Substitutions in an antibody Fv against a bacterial nucleoid-associated protein

A glutamate on a beta strand stood out in this site, because both chains of the starting antibody met at it. It belonged to our target, a bacterial nucleoid-associated protein. Every structure you will hear about was computed, and so was every verdict on binding; nothing was measured.

The target sequence: MSLKDKYDLVKKAKELQKKLRAEVVEVNAGAVNIVINGEQKVQSVNIDKAQIDVNNLEKLEREIKSALEQAVTKSQQIAANIAKGMGLGF

The starting Fv: VH: EVQLLESGGGLVQPGGSLRLSCAASGFTFSKSVMSWVRQAPGKGLEWVSTILQRSGLKYDAESVKGRFTISRDNSKNTLYLQMNSLRAEDTAVYYCAKIETYTSGYVSSYWLDPWGQGTLVTVSS VL: QSALTQPRSVSGSPGQSVTISCTGTRSDVSFPYSPSWYQQHPGKAPKVIIYDVSKRPSGVPDRFSGSKSGNTASLTISGLQAEDEADYYCSASSYIRSLFGGGTKVTVL

Numbering runs sequentially along each chain, without an antibody scheme. Antibody residues carry VH or VL, and all others are the target's.

That glutamate was E26, hydrogen-bonded by VH Q53 in CDR-H2 and VL Y95 in CDR-L3. CDR-H2 also covered V24, N33 and V35 on the target's strands, CDR-L3 reached E23 and V24, and CDR-L1 rested against helical N81 and I82. Each round changed the best design so far and was compared with it.

1. VL P35I, in CDR-L1, left predicted binding about the same and was not kept. Neither proline nor isoleucine held a steady contact with the target. The pose shifted, and VH L57 traded V35 for Q43 and S44, with no net benefit.

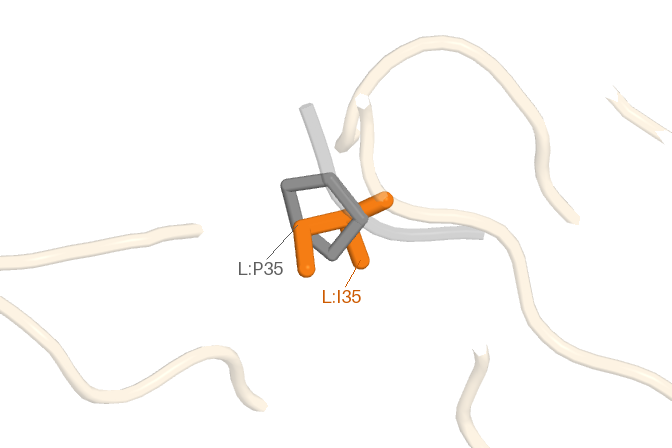
VL P35I, with the old binder overlaid on the new pose and no target residue near enough to draw; close-ups show old side chains in gray, new ones in orange and target residues in blue. These views use one predicted model apiece and draw its polar contacts as dashes; a bond that most other predictions lack is treated as absent in the text.

2. VH Y59V, in CDR-H2, came out level in the prediction, so tyrosine stayed. Its ring had lain against target V24, whereas the shorter valine made no lasting contact. VH L57 moved from V35 onto V24, which may have compensated.

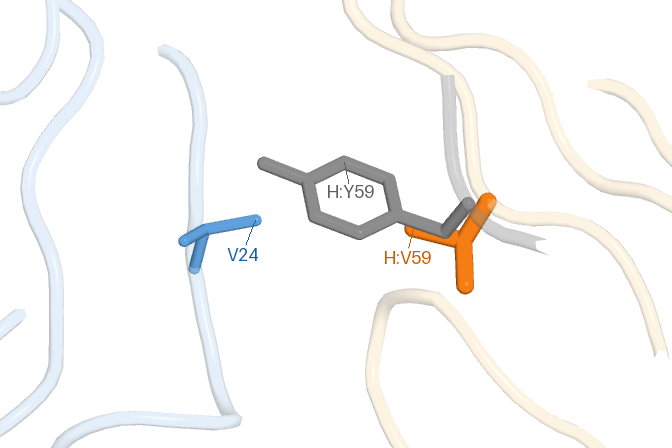
VH Y59V beside target V24.

3. VL S94H brought a large predicted loss and was dropped. This CDR-L3 serine had hydrogen-bonded to target E23. With histidine, the complex could not be modelled with confidence. A small hydroxyl suits a close carboxylate, and the ring perhaps lacked room.

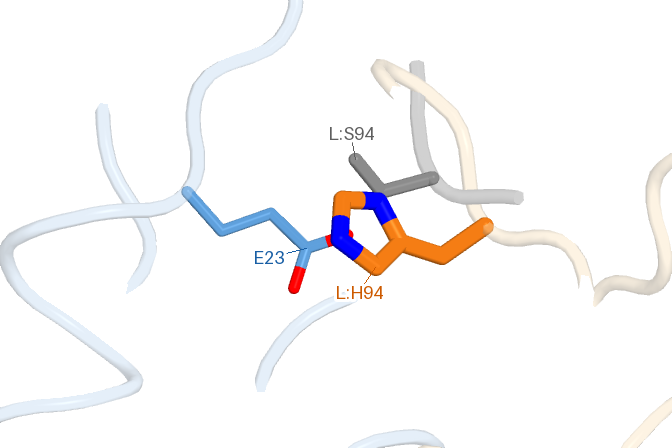
VL S94H beside target E23.

4. VH T101E came out ahead in the prediction and became the best design so far. The CDR-H3 threonine had no steady partner, but glutamate, longer and negatively charged, formed a salt bridge with K74 on the target helix. VH S108 also gained a backbone hydrogen bond to N81, while VL Y95 lost a hydrogen bond to E26. The new charge pair was the likeliest source of the gain.

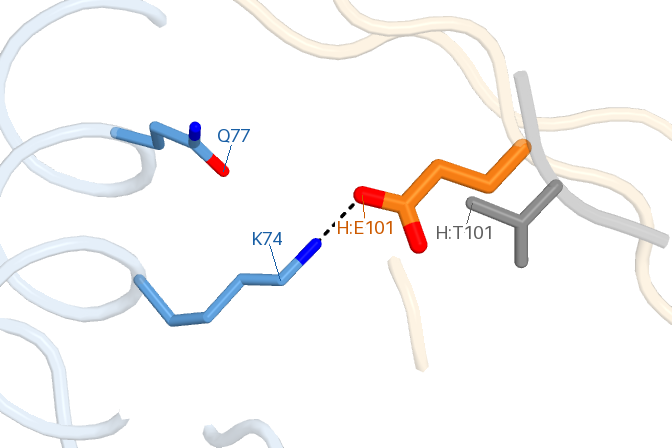
VH T101E with target K74 and Q77.

5. VL Y33V made no real difference to predicted binding and was set aside. The CDR-L1 tyrosine had only grazed target E23 and N81, while valine settled against N81 and K84. Meanwhile VH R54 lost its hydrogen bond to the G30 backbone, so the changes may have cancelled.

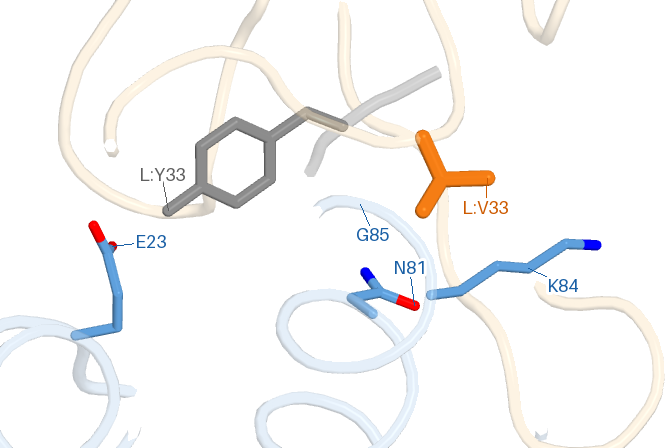
VL Y33V among target E23, N81, K84 and G85.

6. With VL I96V, the Fv was predicted to bind worse, and isoleucine was retained. It had nestled against target V24 from CDR-L3; valine, one carbon smaller, merely brushed E23 and V24. That carbon apparently completed a close hydrophobic fit.

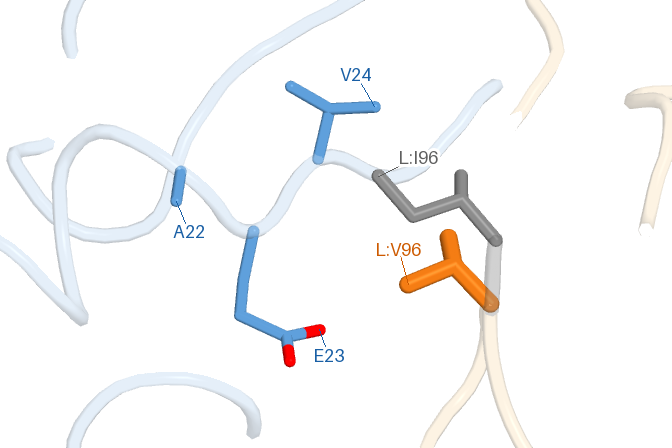
VL I96V with target A22, E23 and V24.

7. VH R54D fell far behind in the prediction and was discarded. From CDR-H2, arginine had made a backbone hydrogen bond to target E26, hydrogen bonds to N28 and the G30 backbone, and a salt bridge with D48. The aspartate variant gave no reliable model of the complex. Presumably it lacked the reach and the donors, and brought negative charge to an already acidic patch.

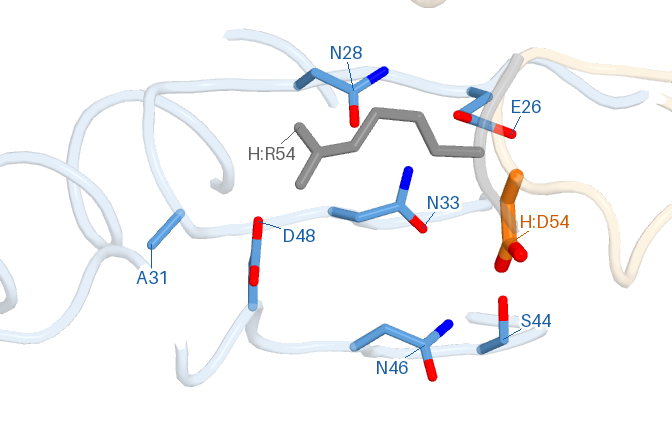
VH R54D overlaid on the earlier design's pose, with target E26, N28, N33 and D48 among the residues drawn.

8. VL P32A gave a predicted gain and was carried forward alongside VH T101E. In CDR-L1, proline had leaned on target I82; alanine instead made a backbone hydrogen bond to N81. Removing the proline ring frees an amide hydrogen and loosens the backbone, either of which could have allowed that bond.

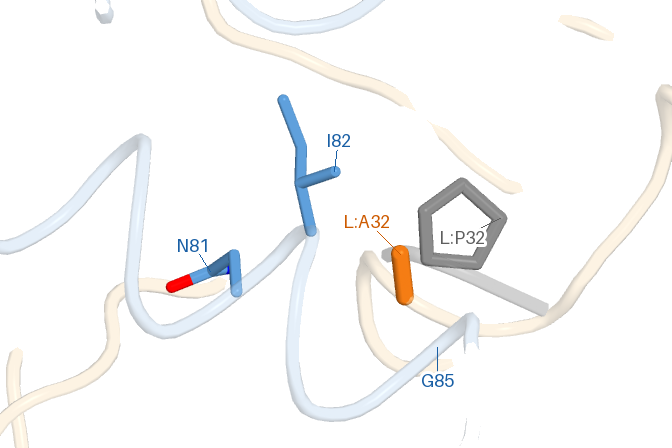
VL P32A with target N81, I82 and G85.

9. VL I96Y was predicted to bind far worse and was rejected. Isoleucine's contact with target V24 gave way to tyrosine lying against E23. VH L52 also left V35, and VH V107 left A80 and N81. Together with the valine result, this suggested a snug spot where a larger side chain unsettled the wider interface.

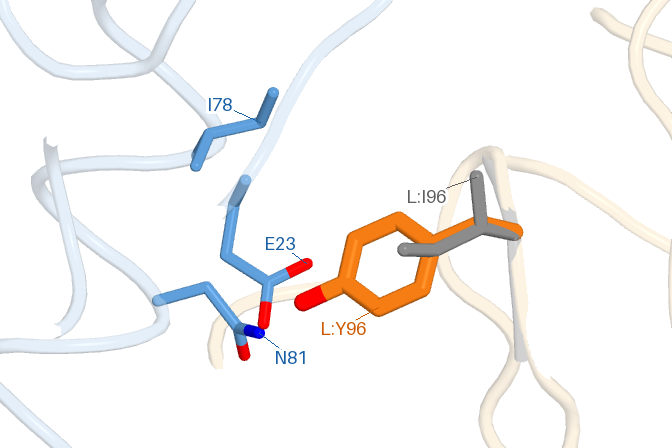
VL I96Y, with the old binder overlaid on the new pose, near target E23, I78 and N81.

10. VH E101V produced a predicted loss, so glutamate remained. The salt bridge to target K74 vanished, and valine found no steady partner. VL A32 and VL Y95 also lost hydrogen bonds, despite new contacts elsewhere. Threonine and valine, both short and uncharged, had now trailed glutamate, supporting the case for the charge pair.

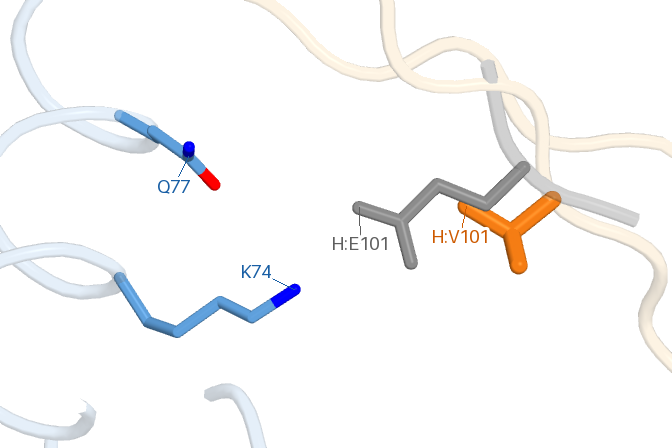
VH E101V with target K74 and Q77.

11. VL S94E came out far behind in the prediction and went no further. Serine's hydrogen bond to target E23 was replaced by two carboxylates close together, and VH contacts with V35, A80 and N81 disappeared. Repulsion probably contributed, but since histidine had also fared badly, size may have mattered too.

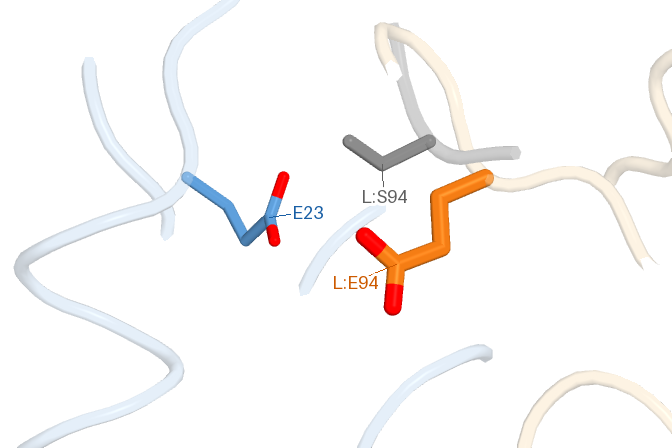
VL S94E beside target E23.

12. For VH S108H, in CDR-H3, the predicted loss was large, and serine stayed. It had hydrogen-bonded to target Q77 and, through its backbone, to N81. Histidine kept the Q77 bond and touched K74, but lost the N81 bond. VH S55 also lost its bonds to E26, hinting that the added bulk disturbed the Fv's seating.

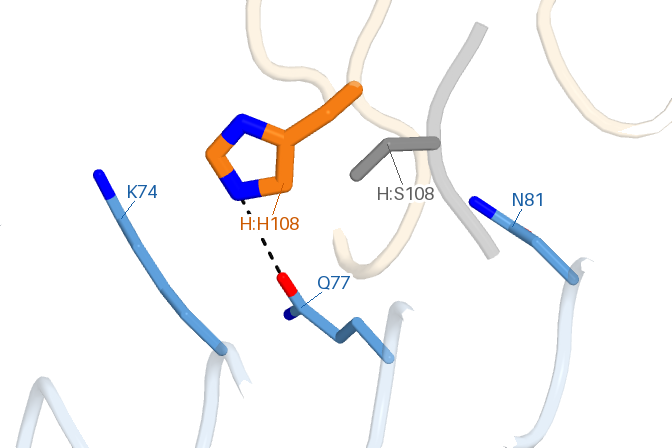
VH S108H with target K74, Q77 and N81.

13. VH S55G was a draw in the prediction and was not adopted. The CDR-H2 serine had made side-chain and backbone hydrogen bonds to target E26, and glycine kept neither. New contacts from VH Q53 to N28 and VH R54 to N46 may have offset this and other losses.

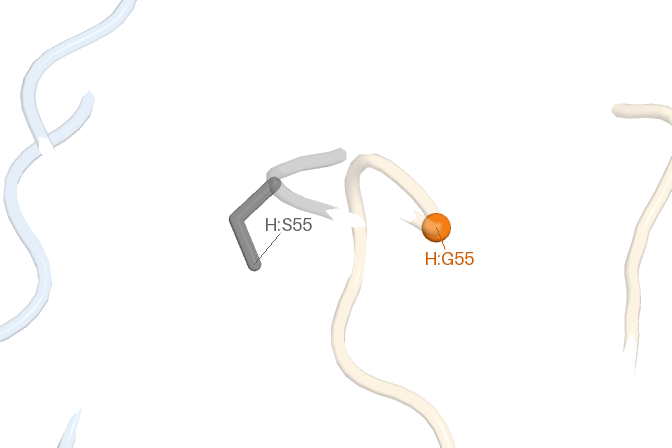
VH S55G, with the old binder overlaid on the new pose and no target residue near enough to draw.

14. After VH Y106I, predicted binding was essentially unchanged, and tyrosine was left in place. It had touched target F90 from CDR-H3; isoleucine kept that contact and added A80. Either an aromatic or an aliphatic side chain seemed adequate there.

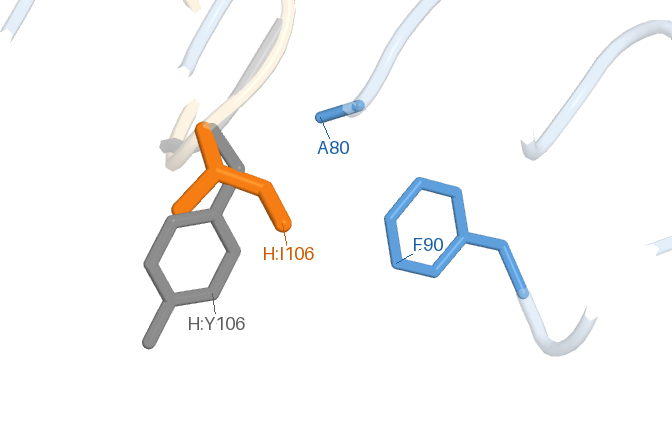
VH Y106I with target A80 and F90.

15. VH S108G came out behind in the prediction and was not retained. Serine's hydrogen bonds to target Q77 and N81 dwindled to glancing contacts, and neighboring VH V107 lost A80 and N81. Glycine has no hydroxyl, and its flexibility may have loosened the loop.

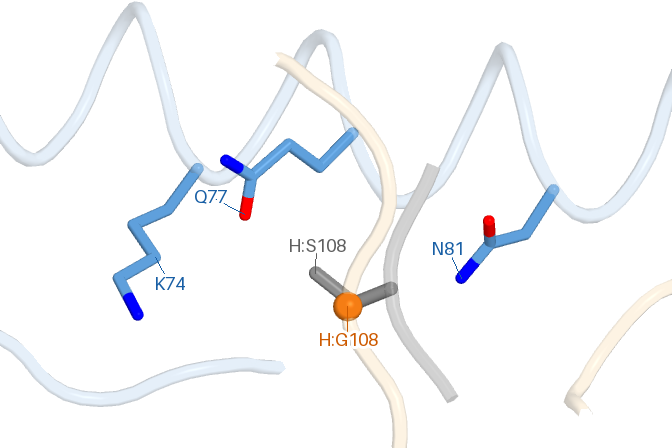
VH S108G with target K74, Q77 and N81.

16. The VH V107T substitution was predicted to bind better and joined the best design so far. Valine and threonine both sat against target A80 and N81 from CDR-H3, so the contacts did not explain the gain. A hydroxyl in place of a methyl may suit this partly polar helix surface while preserving the shape.

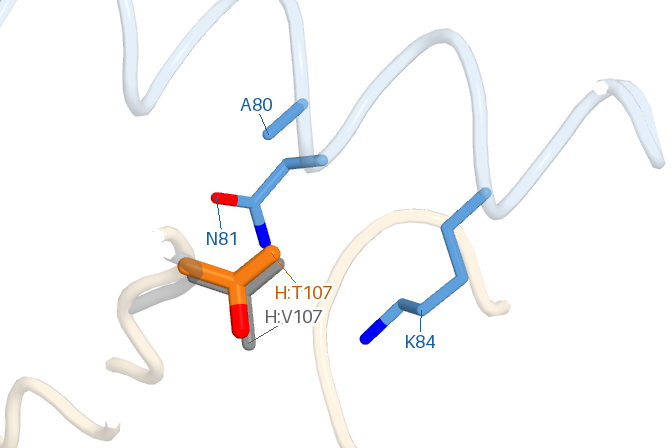
VH V107T with target A80, N81 and K84.

17. VH S108H, now beside VH T107, again gave a large predicted loss and was dropped. Histidine preserved both of serine's hydrogen bonds, to target Q77 and N81, and pressed against K74 and Q77. However, VH T107 lost A80 and VL A32 lost its bond to N81. Keeping the local bonds was not enough, which pointed again to bulk.

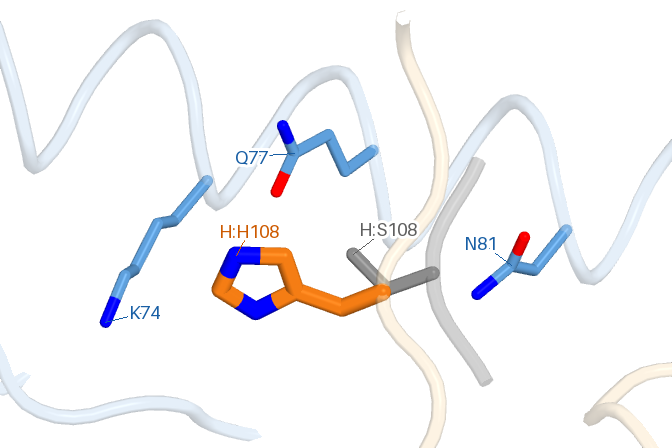
VH S108H with target K74, Q77 and N81.

The best design overall came from round 16 and carried VH T101E + VH V107T + VL P32A. It was predicted to bind far better than the starting Fv, with moderate confidence in the modelled interface.

Its sequence: VH: EVQLLESGGGLVQPGGSLRLSCAASGFTFSKSVMSWVRQAPGKGLEWVSTILQRSGLKYDAESVKGRFTISRDNSKNTLYLQMNSLRAEDTAVYYCAKIEEYTSGYTSSYWLDPWGQGTLVTVSS VL: QSALTQPRSVSGSPGQSVTISCTGTRSDVSFAYSPSWYQQHPGKAPKVIIYDVSKRPSGVPDRFSGSKSGNTASLTISGLQAEDEADYYCSASSYIRSLFGGGTKVTVL

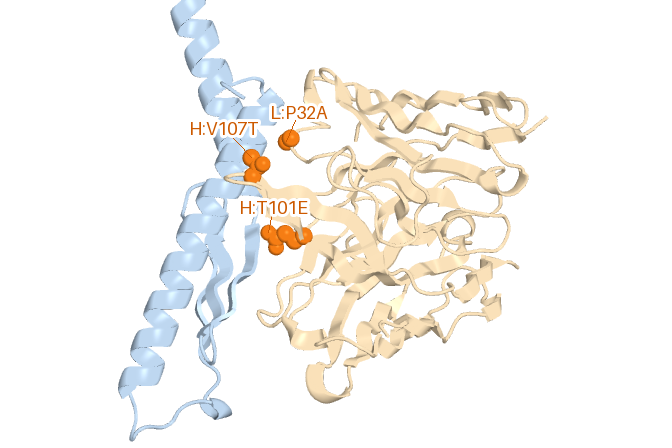
The whole final complex, with the target in pale blue, the binder in pale orange and side chains that differ from the start as orange spheres.

So what did this target want? Along its helix, the predictions favored an acidic side chain at VH 101 to meet K74, threonine over valine at VH 107 against A80 and N81, and a small hydroxyl at VH 108 for Q77. They also preferred alanine to proline at VL 32, whose backbone finally bonded to N81 and K84.

Around the strands, they favored a long, positive hydrogen-bond donor at VH 54 near E26 and N28, serine at VL 94 for E23, and isoleucine at VL 96 against V24. VL R97's salt bridge to E23 and VH L52's contact with V35 persisted but were never tested. VH 55, 59 and 106 and VL 33 and 35 each tolerated the one substitution tried.

The predictions argued against acidic side chains at VH 54 or VL 94, rings at VL 94, VL 96 or VH 108, and trimming VL 96, VH 101 or VH 108 until they no longer reached their partners.